# Shaping a helical binder for an ACB domain

How can a binder cover greasy side chains that lie among charged ones? This site on an ACB domain-containing protein from seed plants mixes leucine, methionine and aromatic rings with lysines and acids, so nonpolar packing must coexist with charge pairing. All structures and outcomes here are computed predictions, untested in the laboratory.

Target sequence: MALKEEFEEHVDKAKTLPESKLTDDNKLKLYGLYKQATGGSISDTTVPAMFDNLKEKAKWNAWKAVEWKSQEEARKDYITMVKQLLAAAAASSSR

Starting minibinder, with 86 residues: DEEEEEFRLLLILFKQAQREIKSTKRRLAAATRALRIITASSSSTSATIATAKSRVVKLTRHLREIARERDYYKNKLKEIRKRRAQ

Modelled complex:
């Protein structure tokens, strides 16, 4: 399976994660990796003003934190993280 | 409610800033050592030295900016905690 296709499969799988199993930190990490995997350069985006929108600032910071990764690395890391979250969610459900 | 969401977001932003400060301090220490080595080398060009200096300046500025953001979030969190205690 090609990396891009596997990535897209796991984007769909991530939608099945129950919201109760997704911390804000995990949501932001997935967001940052998704943007790096699919977006243009973060250097082309406007830095959000410090106080305009805290949520947008947090999202931008999450993308900025992984800007050094290639698209391929971001895809691999996204897939890995979704697999780990799905495994953790499955373990919690069996209780 | 809006205040609870603001508090959660401020906590996230504070932690993000703390991580960035830690990472930036490491990068600054490395860049400072690299500048010293490059400046001492007889084979270094003025362009190479200028690039190393620019990196130290940029990292120092970034560290200062992130520390200001961290302090802002810390102070906002303290304000919310104070209101909740009363």
């Amino acid at each position: 399976m090609a990396l891009k296709e596997e990535f897209e499969e796991h984007v769909d799988k991530a939608k099945t994660l129950p919201e109760s199993k997704l911390t804000d930190d995990n949501k932001l990490k997935l967001y940052g990796l998704y943007k790096q995997a699919t977006g243009g350069s973060i250097s082309d985006t406007t830095v959000p003003a410090m106080f305009d929108n805290l949520k947008e600032k947090a999202k931008w910071n999450a993308w900025k934190a992984v800007e050094w990764k290639s698209q391929e690395e971001a895809r691999k890391d996204y897939i890995t993280m979704v697999k780990q979250l799905l495994a953790a969610a499955a373990a919690s459900s069996s209780r | 409610d809006e205040e609870e969401e603001e508090f959660r977001l401020l906590l996230i932003l504070f932690k993000q800033a703390q991580r960035e400060i830690k990472s930036t301090k490491r990068r600054l220490a490395a860049a400072t050592r690299a500048l010293r080595i490059i400046t001492a080398s007889s084979s270094s060009t003025s362009a190479t030295i200028a690039t190393a200096k620019s990196r130290v300046v940029k990292l120092t500025r970034h560290l200062r900016e992130i520390a200001r953001e961290r302090d802002y979030y810390k102070n906002k969190l303290k304000e919310i905690r104070k209101r909740r205690a009363q």

Every change is made to the binder, and each variant is built on and compared with the current lead, initially the starting design.

## The first helix and its neighbors

What follows from p.Lys15Arg, p.Glu20Leu and p.Thr39Lys, at positions with no steady target contact? Predicted affinity rises, and this variant becomes the current lead. Leu20 packs against target Asn61, Lys64 and Ala65, while binder Arg27 reaches target Trp68 and binder His62 meets target Lys64. Arg15 and Lys39 make no lasting contact, so leucine's nonpolar packing is the likeliest contributor.

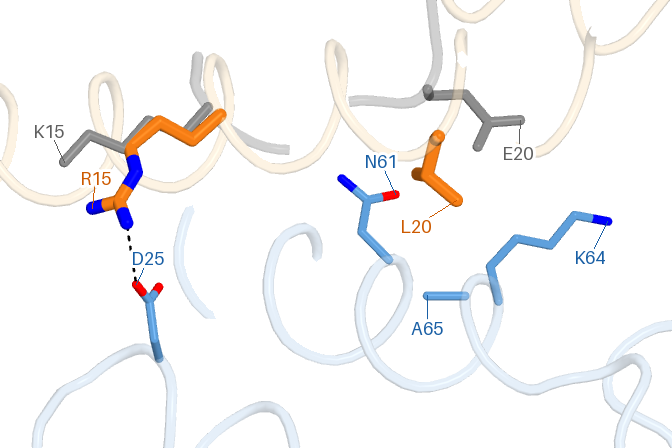
Changes p.Glu20Leu and p.Lys15Arg with target Asp25, Asn61, Lys64 and Ala65; old side chains are gray, new ones orange and target residues blue. Dashes in these pictures mark polar contacts in a single prediction; the discussion ignores those that don't recur across predictions.

How do p.Leu20Tyr and p.Tyr72Arg fare, replacing that leucine and a ring resting on target Met50 and Phe51? Predicted affinity falls sharply. Neither newcomer holds a contact, and binder Arg27 and His62 lose theirs, suggesting that both ends of the interface loosen.

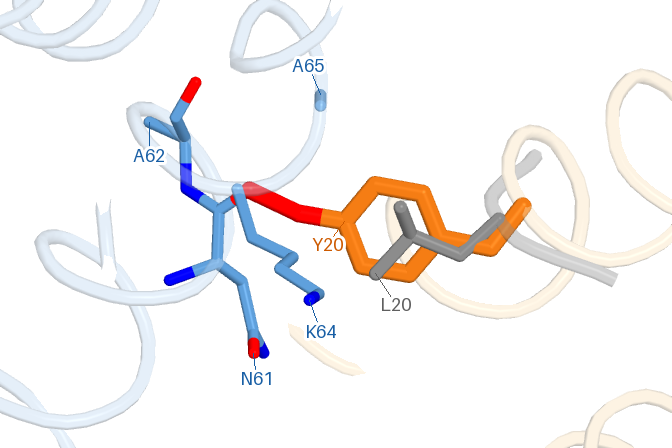
Change p.Leu20Tyr with target Asn61, Ala62, Lys64 and Ala65.

Binder Gln16 hydrogen-bonds to target Asn61 and the Ala58 backbone. What if p.Gln16Asn joins p.Leu20Tyr and p.Arg27Ile, which replace residues lying against target Ala65 and Trp68? The combination is expected to hurt greatly. No reliable pose emerges; asparagine may be too short for glutamine's bonds, but its effect is not isolated.

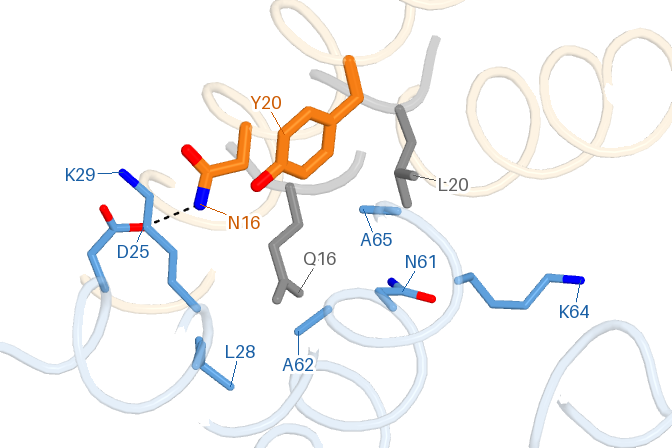
Changes p.Gln16Asn and p.Leu20Tyr with target Asp25, Asn61, Lys64 and Ala65.

## Around the target's lysines and aspartates

On the second helix, what comes of p.Val57Ala, p.Lys58Ala and p.His62Asp, where only the histidine steadily touches the target, at Lys64? They are predicted to boost binding, and all are carried forward. Binder Asp62 forms a salt bridge with target Lys64, which plausibly outweighs repulsion from nearby target Glu67. Neither alanine gains a contact.

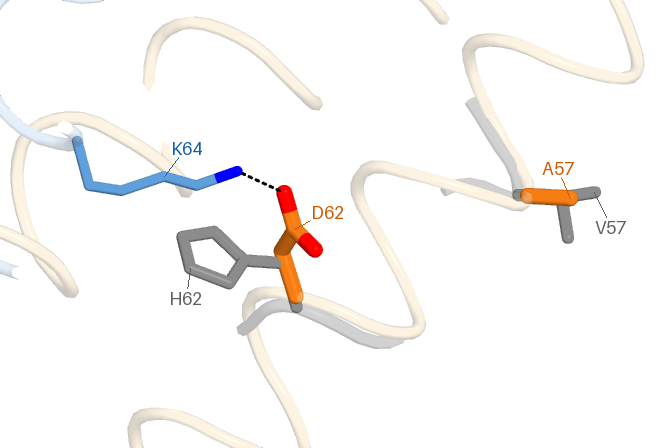
Changes p.His62Asp and p.Val57Ala with target Lys64.

Binder Ile12 packs on target Asp24, Gln16 bonds to target Asn61, and Glu69 pairs with target Lys57. What do p.Ile12Gln, p.Gln16Arg and p.Glu69Asp do? They are computed to be highly unfavorable. The binder's placement becomes uncertain, perhaps partly because arginine cannot reproduce the hydrogen bonding of glutamine's amide.

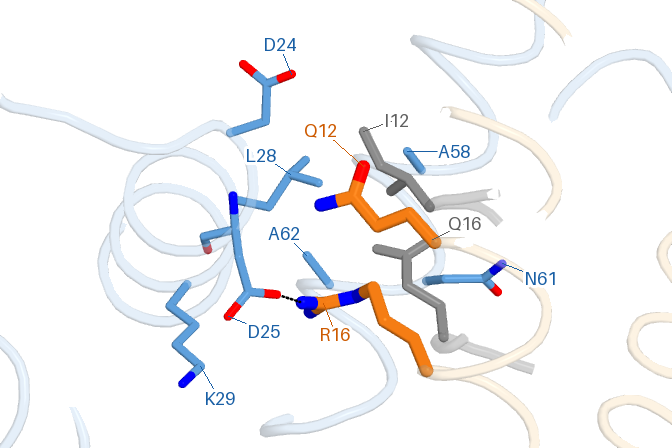
Changes p.Gln16Arg and p.Ile12Gln with target Asp24, Asp25, Ala58 and Asn61.

What about p.Arg8Ala, p.Leu13Tyr and p.Arg19Gln? The arginines pair with target Asp24 and Asp25, and the leucine sits on target Leu54, Lys57 and Ala58. Predicted affinity falls steeply. Both salt bridges vanish. Tyr13 packs on target Leu28, Leu54 and Ala58, but its bulk may shift the helix: binder Leu9 and Leu10 leave Leu54, and Gln16 loses its Asn61 bond.

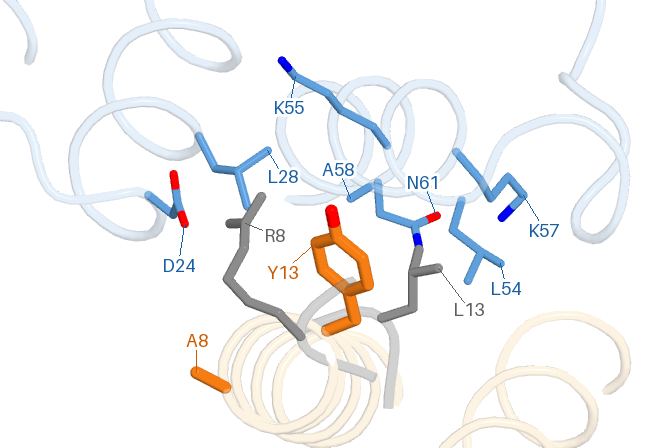
Changes p.Leu13Tyr and p.Arg8Ala with target Asp24, Leu28, Leu54 and Ala58.

## Around target Leu54

Binder Leu9 covers target Leu54 and Lys55, Leu20 lies against target Lys64, and Tyr72 now grazes target Phe51. How do p.Leu9Gln, p.Leu20Lys and p.Tyr72Phe compare? They are predicted to diminish binding. Gln9 retains leucine's partners and Phe72 packs on target Met50 and Phe51, but Lys20 scarcely reaches Lys64, whose bridge to binder Asp62 disappears. Setting lysine beside lysine may be costly.

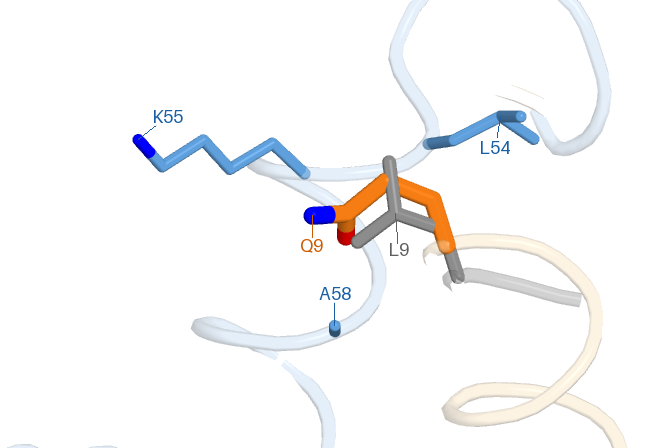
Change p.Leu9Gln with target Leu54, Lys55 and Ala58.

Binder Glu6 skims target Leu54, Leu10 packs on it, and Glu69 pairs with target Lys57. What is the effect of p.Glu6Lys, p.Leu10Gln and p.Glu69Asp? Predicted affinity is essentially unchanged, and the current lead stays. Lys6 and Gln10 keep the old contacts, while Asp69 preserves the bridge and touches target Met50. Apparently either acid can serve here.

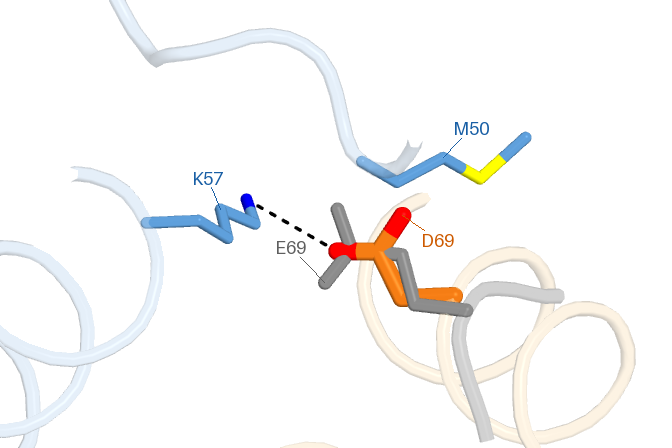
Change p.Glu69Asp with target Met50 and Lys57.

What happens when p.Arg8Phe, p.Leu20Val and p.Glu69Gln replace the partners of target Asp24, Ala65 and Lys57, respectively? The result is computed to be strongly unfavorable, with no dependable pose. Two charges used in salt bridges are gone and valine has less reach than leucine; any of these could matter.

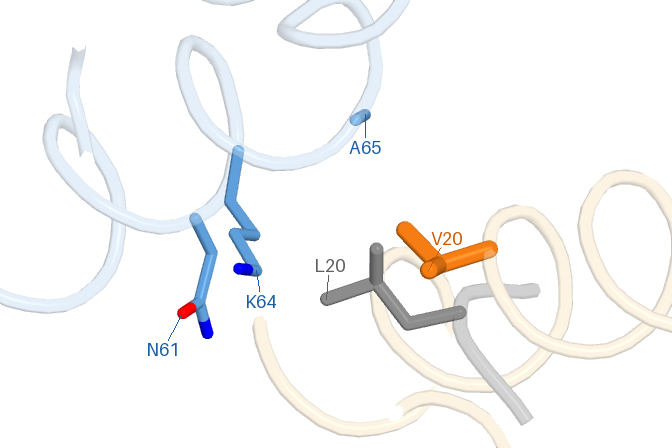
Change p.Leu20Val with target Asn61, Lys64 and Ala65.

Binder Leu10 rests on target Leu54, while Tyr72 and Tyr73 brush target Phe51 and Lys57. Where do p.Leu10Tyr, p.Tyr72Phe and p.Tyr73Glu take the design? They are expected to hurt. Tyr10 still packs on Leu54, but Phe72 and Glu73 have no stable partners. Such small contact losses do not clearly explain the outcome.

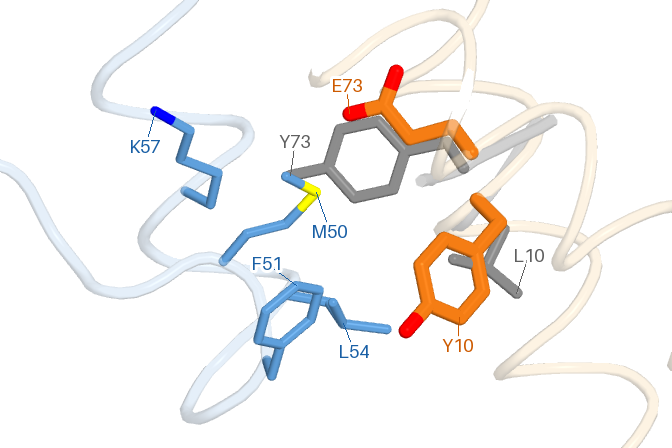
Changes p.Leu10Tyr and p.Tyr73Glu with target Met50, Phe51, Leu54 and Lys57.

## Along the target helix bearing Lys57 and Asn61

How does the binder respond to p.Leu13Arg, p.Arg27His and p.Glu69Lys, at residues touching target Leu54, Trp68 and Lys57, respectively? Predicted affinity falls a long way. No convincing pose is found, possibly because two new positive charges would face target Lys57.

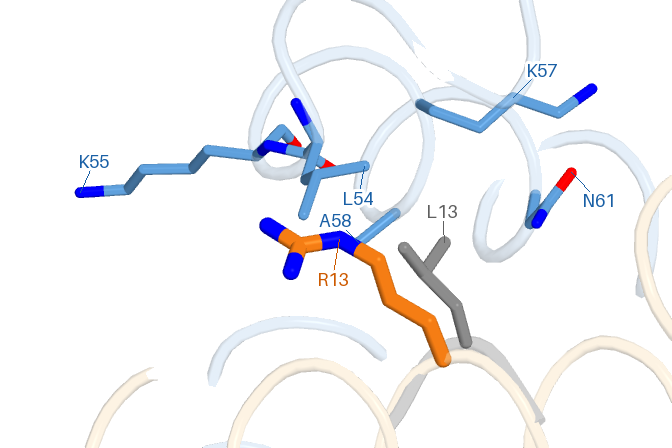
Change p.Leu13Arg, overlaid on the earlier design's pose, with target Leu54, Lys55, Lys57 and Ala58.

Binder Gln16 and Leu20 both contact target Asn61, and Tyr73 grazes target Lys57. What do p.Gln16Tyr, p.Leu20Tyr and p.Tyr73Phe bring? They are predicted to diminish binding markedly. Tyr16 hydrogen-bonds to target Asp25 and Tyr20 to target Lys64 and Glu67, while Phe73 stays peripheral. Yet glutamine's bonds are gone, binder Arg19 loses Asp25, and binder Leu13 leaves target Leu54. The new bonds seem not to repay these losses.

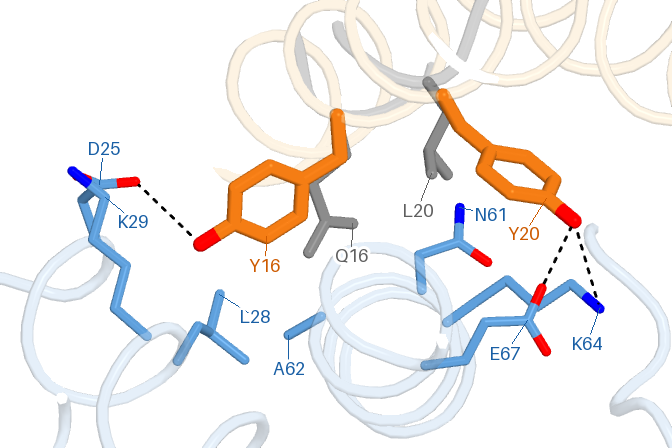
Changes p.Gln16Tyr and p.Leu20Tyr with target Asp25, Asn61, Lys64 and Glu67.

And p.Arg8Lys, p.Leu20Tyr and p.Glu69Val, at the residues meeting target Asp24, Ala65 and Lys57? These are expected to hurt badly, and the pose is unresolved. Lysine conserves arginine's charge, but valine cannot form a salt bridge, and tyrosine may fit poorly at position 20.

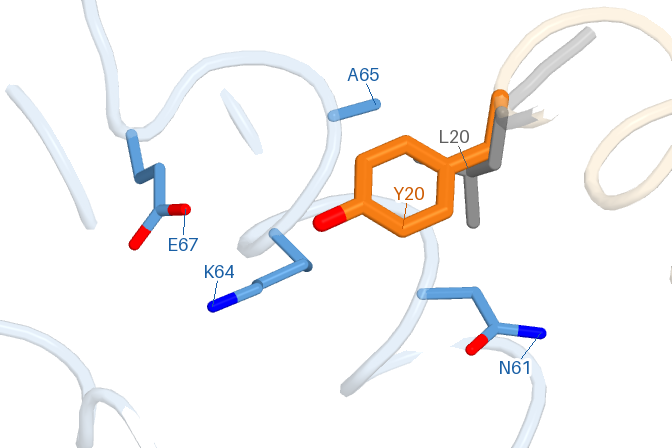
Change p.Leu20Tyr with target Asn61, Lys64, Ala65 and Glu67.

## The Met50–Phe51 loop and the adjoining helix

Binder Ile66 has no steady target contact, and Tyr72 only brushes target Phe51. What results from p.Ile66Phe and p.Tyr72Ala? The pair is expected to help, and this variant becomes the current lead. Phe66 packs on target Lys64, while binder Ala72, Leu10, Tyr73 and Lys76 gather around Phe51. Removing a bulky ring may let the target's ring settle in, though the two changes cannot be separated.

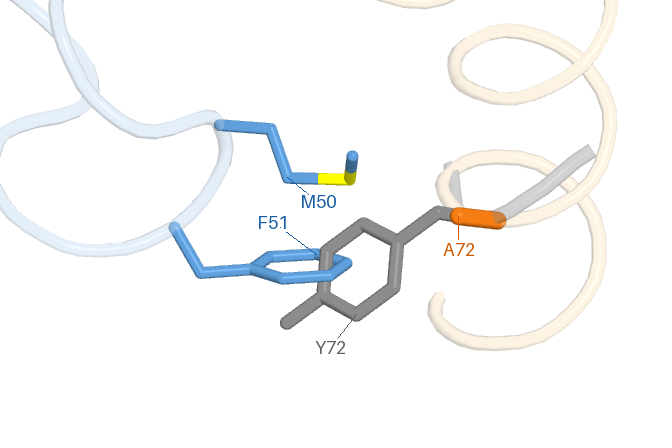
Change p.Tyr72Ala with target Met50 and Phe51.

Binder Leu13 and Gln16 share target Ala58, and Glu69 contacts target Met50 and Lys57. What follows from p.Leu13Ser, p.Gln16Tyr and p.Glu69Val? Predicted affinity falls heavily, and no trustworthy pose remains. Nonpolar bulk, an amide and a paired charge disappear together, probably undermining the center of the interface.

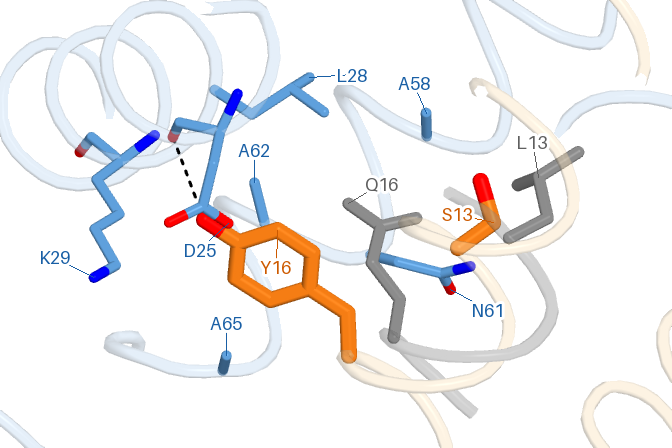
Changes p.Gln16Tyr and p.Leu13Ser with target Asp25, Leu28, Ala58 and Asn61.

Binder Leu13 and Leu20 line the target helix at Ala58 and Ala65, while Tyr73 packs on target Met50 and Phe51 and hydrogen-bonds to the Met50 backbone. How do p.Leu13Phe, p.Leu20Tyr and p.Tyr73Leu fare? They are computed to be very unfavorable. Phe13 spreads to target Met50 and Asn61, Tyr20 trades target Lys64 for Ala62, and Leu73 keeps only Phe51. Binder Gln16 loses Asn61, perhaps crowded out by the rings.

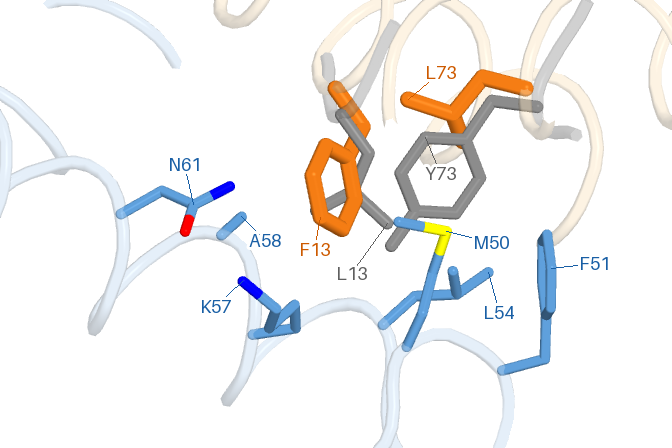
Changes p.Leu13Phe and p.Tyr73Leu with target Met50, Phe51, Leu54 and Asn61.

## What this target wants

The best design carries p.Lys15Arg, p.Glu20Leu, p.Thr39Lys, p.Val57Ala, p.Lys58Ala, p.His62Asp, p.Ile66Phe and p.Tyr72Ala. Its predicted affinity is far above that of the start, and its interface is modelled with confidence.

Final sequence: DEEEEEFRLLLILFRQAQRLIKSTKRRLAAATRALRIIKASSSSTSATIATAKSRVAALTRDLREFARERDAYKNKLKEIRKRRAQ

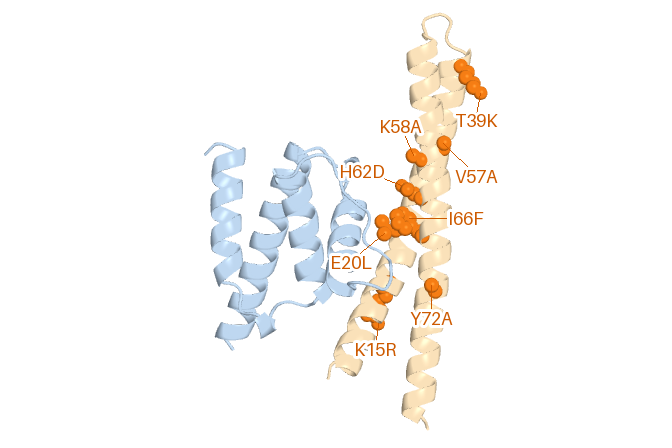
The final complex, with the target pale blue, the binder pale orange and side chains differing from the start as orange spheres.

The predictions favor leucines at binder positions 9 and 13 over target Leu54, another at 20 against target Asn61, Lys64 and Ala65, and Gln16 between them, bonding to target Asn61 and the Ala58 backbone. Around this core they favor complementary charges: binder Arg8 and Arg19 for target Asp24 and Asp25, and acids at binder positions 62 and 69 for target Lys64 and Lys57. Binder Phe66 and Arg27 add packing on target Lys64 and Trp68, while a small residue at 72, beside Tyr73, appears to accommodate target Phe51.

Since changes came in groups, individual preferences remain inferences. The predictions argue against aromatic rings at binder positions 13, 16 and 20, positive charges facing the target's lysines, and giving up established salt bridges or hydrogen bonds for extra bulk.